The starting design is an antibody Fv modelled against a bacterial HMA domain-containing protein. Its heavy chain lies along the target's strands, while its light chain covers the start of a helix and the preceding loop. All structures and binding outcomes described here come from computation, not measurement.

Target sequence: MADAYKVDGMTCGGCARSVSNAIIKAAPDAAVTVDLATGTVLVDGGIPAELVRQAVETAGFDFGGVAG

Starting design: VH: QVQLVQSGAEVKKPGASVKVSCKASGYNFTRGYIHWVRQAPGQGLEWMGYIIPVYDSTSYHQNFKDRVTMTRDTSISTAYMELSRLRSDDTAVYYCARDNGATPDGRYEVIWGQGTTVTVSS VL: DIVMSQSPSSLSASVGDRVTITCKSSQSLYYSDDGDNDLAWYQQKPGKSPKLLIYWASTRASGVPDRFSGSGSGTDFTLTISSLQPEDFATYYCQQEYSGYTFGQGTKLEIK

Modelled complex:
Amino acid sequence: MADAYKVDGMTCGGCARSVSNAIIKAAPDAAVTVDLATGTVLVDGGIPAELVRQAVETAGFDFGGVAG
Amino acid sequence: QVQLVQSGAEVKKPGASVKVSCKASGYNFTRGYIHWVRQAPGQGLEWMGYIIPVYDSTSYHQNFKDRVTMTRDTSISTAYMELSRLRSDDTAVYYCARDNGATPDGRYEVIWGQGTTVTVSS
Amino acid sequence: DIVMSQSPSSLSASVGDRVTITCKSSQSLYYSDDGDNDLAWYQQKPGKSPKLLIYWASTRASGVPDRFSGSGSGTDFTLTISSLQPEDFATYYCQQEYSGYTFGQGTKLEIK
């Protein structure tokens, strides 16, 4: 089951790809889907939230915590 | 293998609605996106929007925003596109397409359904 | 919307020819942080669904012959078929994925 995170500042496909690549670099078994309309990043693969936060912020975007 | 199988052809009158289904198999339906794209006879491809099935989140092209609803039923791995207030220029082949998102192998894949012909005539 | 303009609208060529098709976007598709362009190329044969050929401007999709290549950056992109085969006669579309997902109007490639 994918975990959902809020990520602010993603405005285009390149932003989404940058965030996705950062997460996969940090957690090579992850699968990532980005919902640009809601600013939600969906991570499948049982990845710890702190690892996701670090990757998101390293990519230059604001981590908004677990989504609802 | 990834496969998208769409519902059969529809004939509709102006003012009616149509709901096209897209049943997915061969992958985890909760991963990635389902796009909807249409093609009028003799014309190019027109992106209508997408749904993210795991989260029931949609993004619609502005030309369809007021008339389209995209939904899904994850229990049967099926996406739906409903277009209301049909006009004769909505006559087209409607495709669903699965976009796999970002995966560990770094490869991008898009797999298309076979298309559903919708004819709108008075 | 980002407008995608293809050129030419149609062309005729012979088997073995080198063919180029161009696509111009109304704004840059380049994302400087990762150096990639959000541009894809599709092939469609009559009565069939589109098939992805190239993504991120220059990366070949799985199973696509290496005679297909993509190039370009920013607003100007090219699809090249280095040695045209009989099965390559089709309509080709570019698609931007930078903001939304808009297609070019298509280029019909016909046998000469």
């Amino acid at each position: 089951m994918a975990d959902a995170y809020k990520v602010d500042g993603m405005t285009c496909g390149g932003c989404a790809r940058s965030v996705s690549n950062a997460i996969i670099k940090a957690a090579p078994d992850a699968a990532v889907t980005v919902d640009l309309a809601t600013g939600t990043v969906l991570v499948d693969g049982g990845i710890p939230a702190e690892l996701v936060r670090q990757a998101v912020e390293t990519a230059g975007f604001d981590f908004g915590g677990v989504a609802g | 293998q990834v496969q998208l199988v769409q519902s059969g052809a529809e004939v509709k009158k102006p003012g009616a609605s149509v709901k096209v289904s897209c049943k997915a198999s061969g992958y985890n339906f909760t991963r990635g996106y389902i796009h909807w794209v249409r093609q009028a006879p003799g014309q190019g491809l027109e992106w209508m929007g997408y749904i993210i099935p795991v989260y029931d989140s949609t993004s619609y092209h502005q030309n369809f925003k007021d008339r389209v609803t995209m939904t899904r039923d994850t229990s049967i791995s099926t996406a739906y596109m409903e277009l209301s207030r049909l006009r004769s220029d909505d006559t087209a082949v409607y495709y669903c397409a699965r976009d796999n998102g970002a995966t560990p192998d770094g490869r991008y894949e898009v797999i298309w359904g076979q298309g559903t012909t919708v004819t709108v005539s008075s | 919307d980002i407008v995608m303009s293809q050129s030419p609208s149609s062309l005729s060529a012979s088997v073995g020819d080198r063919v180029t098709i161009t696509c111009k976007s109304s704004q840059s598709l380049y994302y400087s942080d990762d150096g990639d362009n959000d541009l894809a190329w599709y092939q469609q044969k009559p009565g069939k669904s589109p098939k992805l050929l190239i993504y991120w401007a220059s990366t070949r999709a799985s199973g696509v012959p290496d005679r297909f290549s993509g190039s370009g950056s920013g607003t100007d992109f090219t699809l090249t078929i280095s040695s045209l085969q009989p099965e390559d006669f089709a309509t080709y579309y570019c698609q931007q994925e930078y903001s939304g997902y808009t297609f070019g109007q298509g280029t019909k490639l016909e046998i000469k």

Numbering is sequential along each chain. H: and L: mark the binder's heavy and light chains, and unprefixed residues belong to the target. Initially, the heavy-chain loops meet Pro28 through Asp35 and reach across to Leu42 and Asp44, while the light-chain loops gather around Cys12 through Arg17.

In step 1, L:p.Tyr31Trp is predicted to impair binding severely. L:Tyr31, in CDR-L1, rests against Cys12, Gly14 and Cys15 where the helix begins. The variant cannot be placed reliably, so its contacts are unknown, but the larger indole may not fit this site.

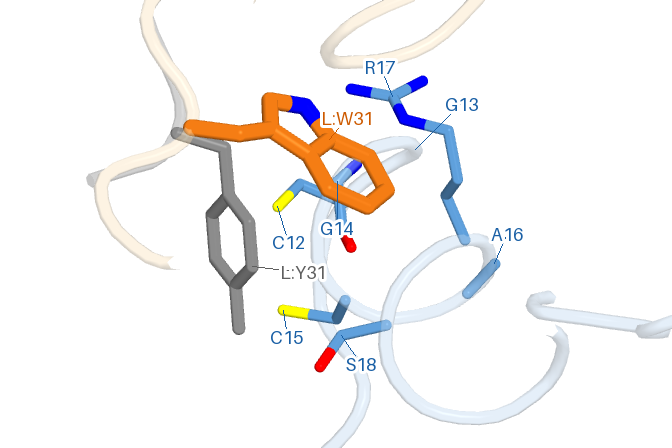
L:p.Tyr31Trp laid onto the earlier design's pose, with the old side chain gray, the new one orange and target residues Cys12 through Ser18 blue. In every panel, a dashed line is a polar contact in that particular model; only those that persist from model to model count as bonds in the text.

Step 2, H:p.Gly32Asp, is predicted to impair binding. The backbone of this CDR-H1 glycine hydrogen-bonds to Thr33. No dependable pose emerges with aspartate, perhaps because so close an approach leaves little room for a charged side chain.

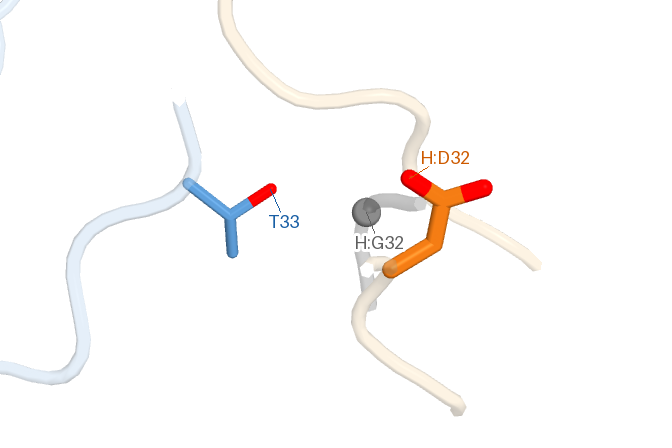
H:p.Gly32Asp beside target Thr33.

H:p.Ser57Gln, in step 3, is predicted to impair binding greatly. H:Ser57 in CDR-H2 hydrogen-bonds to Asp35, and the variant's placement is uncertain. Glutamine can also donate a hydrogen bond, but probably overshoots a partner within reach of a short hydroxyl.

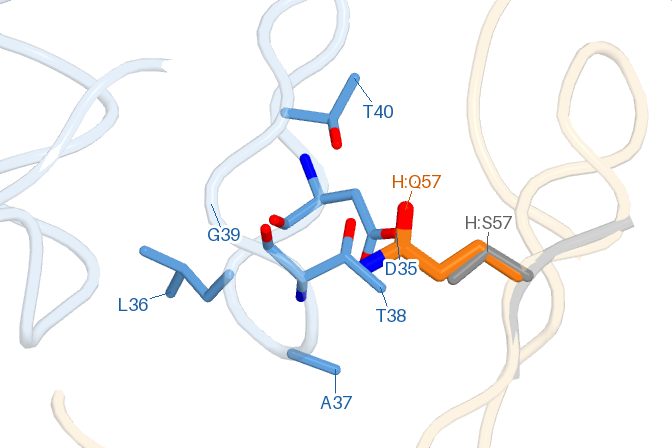
H:p.Ser57Gln laid onto the earlier pose, near target Asp35 through Thr40.

Step 4 introduces H:p.Tyr50Val, which is predicted to impair binding sharply. This CDR-H2 tyrosine only grazes Asp35 and Leu36, and the variant yields no trustworthy complex. Such marginal contacts do not explain the loss, although the ring may support neighbouring loops.

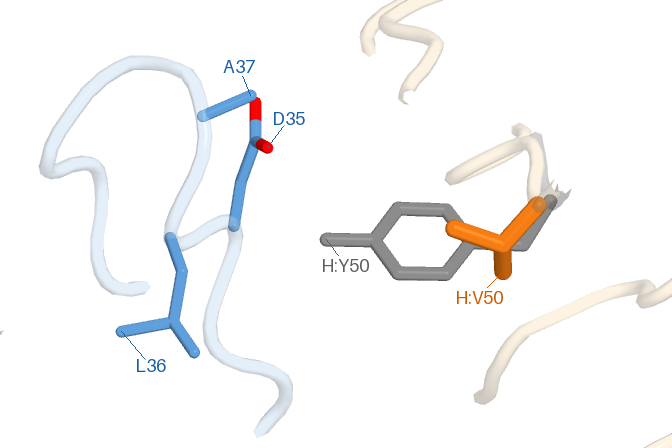
H:p.Tyr50Val laid onto the earlier pose, with target Asp35, Leu36 and Ala37.

In step 5, L:p.Tyr98Ile is predicted to impair binding. L:Tyr98 in CDR-L3 lies against Cys12 and shares a backbone hydrogen bond with Gly13. The variant has no reliable pose; a β-branched residue might lose the ring's packing or disturb that backbone pairing.

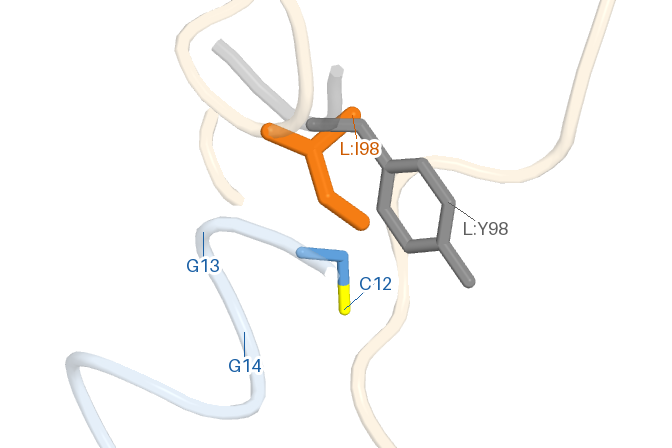
L:p.Tyr98Ile with target Cys12, Gly13 and Gly14.

Step 6, H:p.Ser59Asp, is predicted to improve binding. The CDR-H2 serine has no persistent target contact, whereas aspartate reaches Ala37 in a target loop. Elsewhere, L:Tyr31 gains packing against Ser18. No salt bridge appears, so the benefit may reflect closer overall seating. This variant replaces the start as the best design so far.

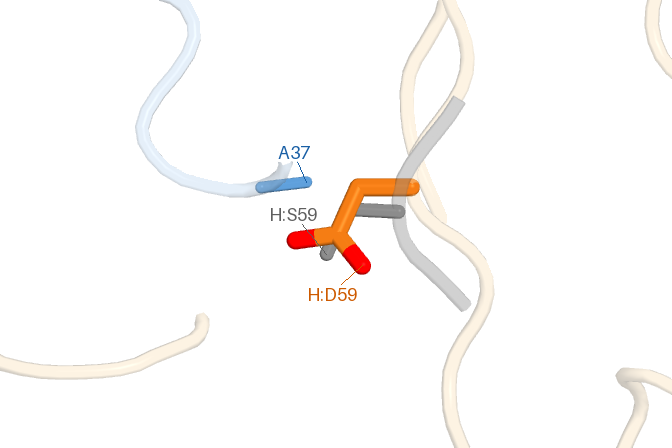
H:p.Ser59Asp beside target Ala37.

On that background, step 7 tests H:p.Arg31Tyr, which is predicted to impair binding. The CDR-H1 arginine touches Ala31 and forms a salt bridge with Asp44. Tyrosine packs against Asp44 and hydrogen-bonds to it, but loses both the charge pairing and the Ala31 contact, apparently a poor exchange.

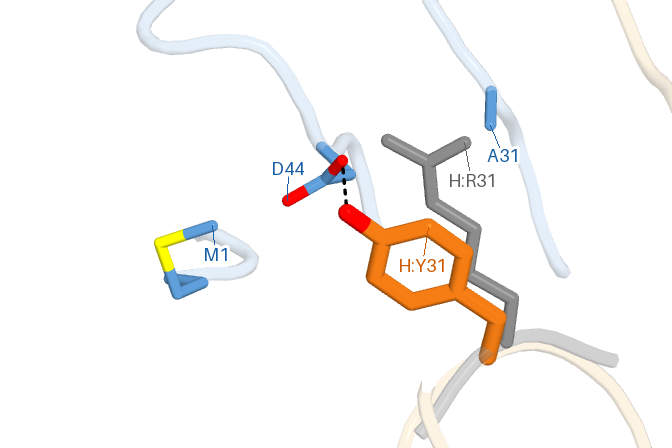
H:p.Arg31Tyr with target Met1, Ala31 and Asp44.

L:p.Ser99Ile, in step 8, is predicted to improve binding. Serine at this CDR-L3 position makes no lasting contact, while isoleucine brushes Thr11 and Cys12. Added nonpolar surface beside the target loop may help, though contact this light is only a partial explanation. The mutation is carried forward.

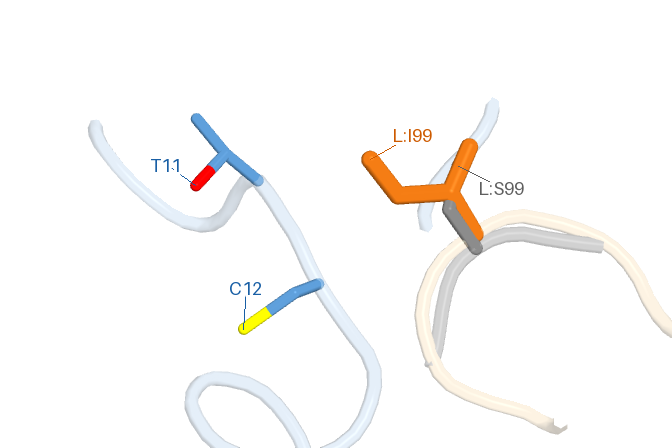
L:p.Ser99Ile beside target Thr11 and Cys12.

Step 9 makes the mutation H:p.Ile52Val and is predicted to impair binding severely. H:Ile52 in CDR-H2 spans Thr33 and Asp35 on one face of a strand, but valine retains only Asp35. The extra carbon of isoleucine seems necessary to reach Thr33.

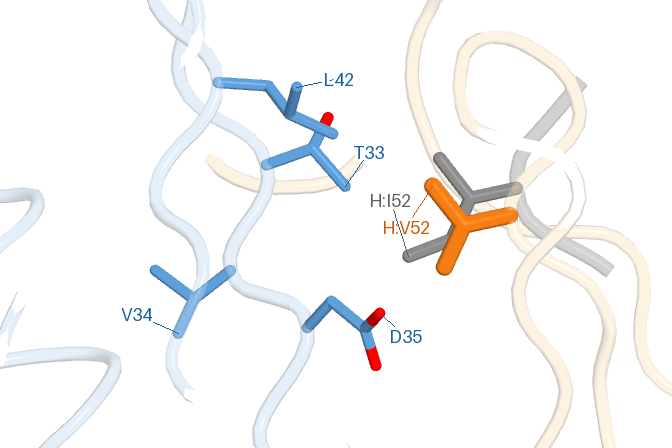
H:p.Ile52Val with target Thr33, Val34, Asp35 and Leu42.

In step 10, the CDR-L1 pair L:p.Asp33Gly + L:p.Asp36Leu is predicted to improve binding. Neither L:Asp33 nor its replacement steadily engages the target. L:Leu36 trades a salt bridge with Arg17 for packing against it, and H:Tyr50 gains a hydrogen bond to Asp35. Because L:Asp34 and L:Asp38 already pair with Arg17, nonpolar cover may be worth more than further negative charge. Neither mutation can be credited alone, and both are kept.

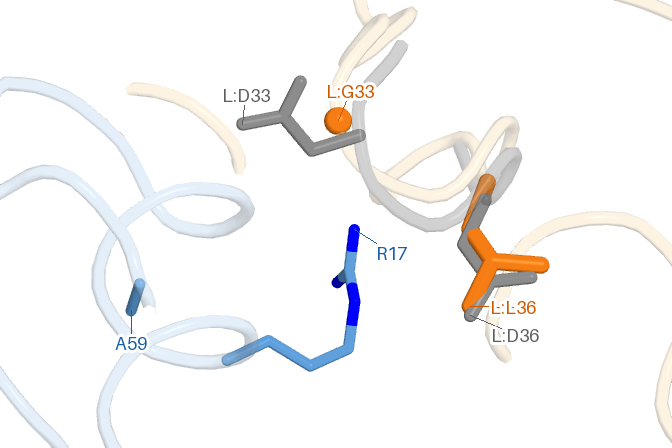
L:p.Asp33Gly + L:p.Asp36Leu with target Arg17 and Ala59.

Step 11 repeats H:p.Arg31Tyr on the updated design, where it is again predicted to impair binding. This time tyrosine preserves the Ala31 contact while packing against and hydrogen-bonding to Asp44. The loss common to both steps is the salt bridge, suggesting that a neutral hydroxyl cannot replace the guanidinium group.

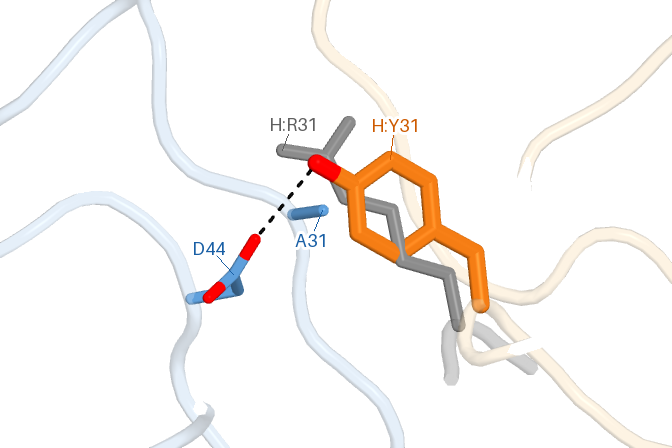
H:p.Arg31Tyr with target Ala31 and Asp44.

H:p.Tyr55Ile, in step 12, is predicted to improve binding. The CDR-H2 tyrosine covers Ala4, Thr40 and Leu42, whereas isoleucine meets only Leu42, and neighbouring H:Val54 loses a contact with Ala2. The smaller footprint does not explain the gain, although a compact aliphatic group may suit Leu42. The mutation joins the best design so far.

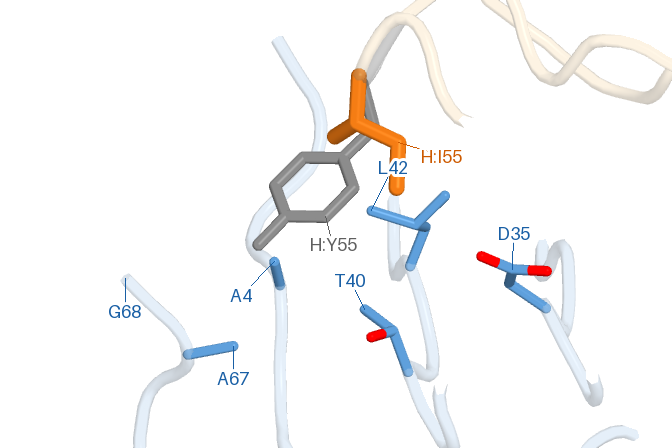
H:p.Tyr55Ile with nearby target residues, including Ala4, Thr40 and Leu42.

Step 13 combines H:p.Ile52Leu + H:p.Val54Glu in CDR-H2 and is predicted to impair binding. Leucine keeps the contacts with Thr33 and Asp35. Glutamate keeps Leu42 and adds packing against Ala2 and a hydrogen bond to its backbone, while H:Ile55 gains Thr40. These added contacts leave the result unexplained. Altered branching or a charge beside nonpolar Leu42 could be responsible, but the two effects cannot be separated.

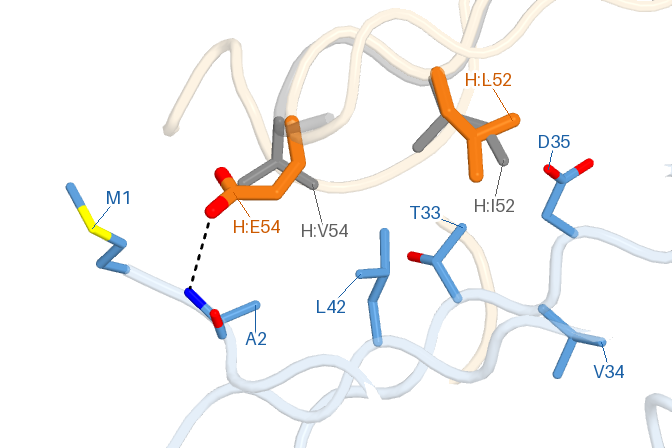
H:p.Ile52Leu + H:p.Val54Glu with target residues including Ala2, Thr33, Asp35 and Leu42.

In step 14, L:p.Tyr31Asp is predicted to impair binding greatly. Tyrosine covers Cys12, Gly14, Cys15 and Ser18, of which aspartate retains only Gly14. Together with the tryptophan result, this suggests a site closely matched to tyrosine's size and shape.

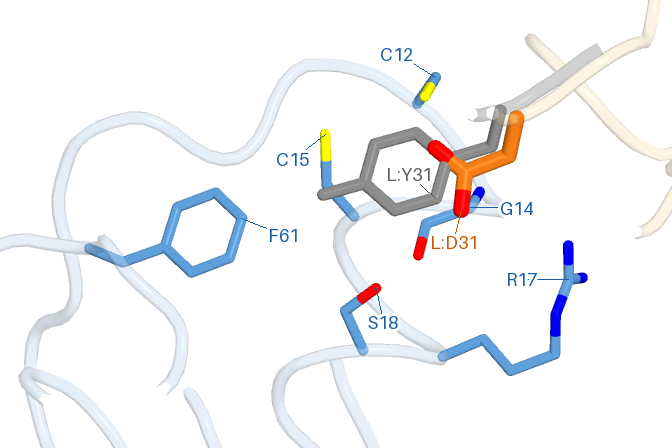
L:p.Tyr31Asp with target residues including Cys12, Gly14, Cys15 and Ser18.

Step 15, H:p.Arg31Lys, is predicted to impair binding sharply. Lysine maintains the packing and salt bridge with Asp44 but loses Ala31. Charge alone therefore seems insufficient. Since tyrosine also falls short, the site probably favors arginine's combination of charge, reach and a flat end group.

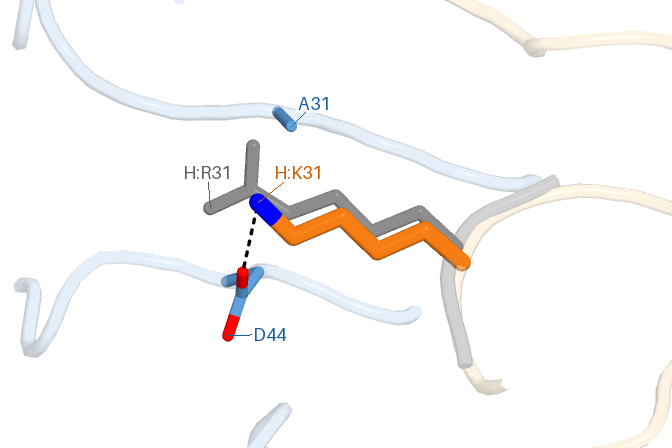
H:p.Arg31Lys with target Ala31 and Asp44.

In step 16, H:p.Val54Ile + H:p.Asp59Trp is predicted to impair binding. Isoleucine touches Leu42 as valine does, and tryptophan adds Leu36 to the existing Ala37 contact. The contacts offer no clear cause; extra bulk at either CDR-H2 position may strain the fit.

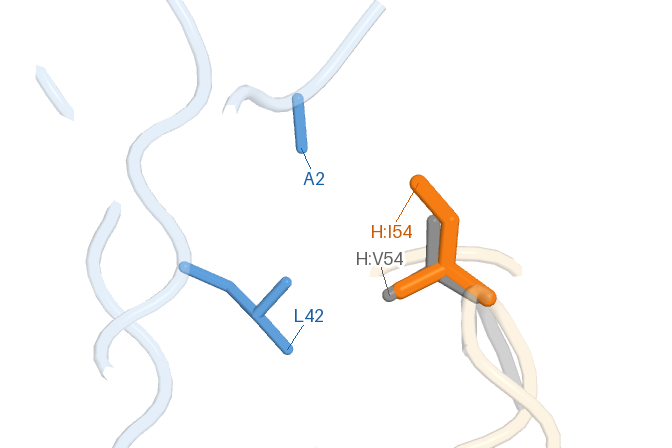
H:p.Val54Ile with target Ala2 and Leu42.

The best design overall is that of step 12, carrying H:p.Tyr55Ile + H:p.Ser59Asp + L:p.Asp33Gly + L:p.Asp36Leu + L:p.Ser99Ile. It is predicted to bind far better than the start, and its interface is modelled with confidence.

Final design: VH: QVQLVQSGAEVKKPGASVKVSCKASGYNFTRGYIHWVRQAPGQGLEWMGYIIPVIDSTDYHQNFKDRVTMTRDTSISTAYMELSRLRSDDTAVYYCARDNGATPDGRYEVIWGQGTTVTVSS VL: DIVMSQSPSSLSASVGDRVTITCKSSQSLYYSGDGLNDLAWYQQKPGKSPKLLIYWASTRASGVPDRFSGSGSGTDFTLTISSLQPEDFATYYCQQEYIGYTFGQGTKLEIK

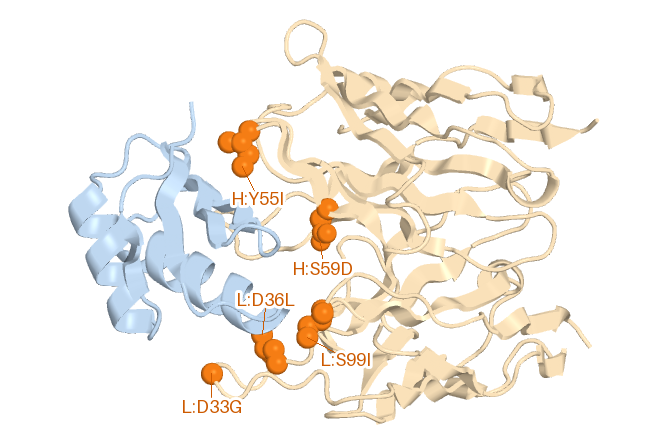
The whole final complex, with the target pale blue, the binder pale orange and side chains that differ from the start as orange spheres.

Along the target's strands, the predictions favor H:Arg31 against Asp44, a glycine at H:32 beside Thr33, H:Ile52 across Thr33 and Asp35, and the hydroxyls of H:Tyr50 and H:Ser57 at Asp35. Compact aliphatic residues at H:54 and H:55 suit Leu42, and aspartate at H:59 suits the Ala37 loop. H:Tyr33, H:Ala102 and H:Pro104 also line this surface but are not varied.

At the helix and its preceding loop, the predictions favor L:Tyr31 and L:Tyr98 around Cys12, with nonpolar L:Ile99 alongside. Arg17 is held by a mixture of charge, from L:Asp34 and L:Asp38, and packing, from L:Trp56 and L:Leu36, the last assessed only together with L:Gly33. The predictions argue against replacing the tyrosines at L:31, L:98 and H:50, lengthening H:Gly32 or H:Ser57, or enlarging H:54 and H:59 together. Even conservative exchanges at H:Arg31 and H:Ile52 are predicted to be costly, so exact fit appears to matter more here than additional contacts.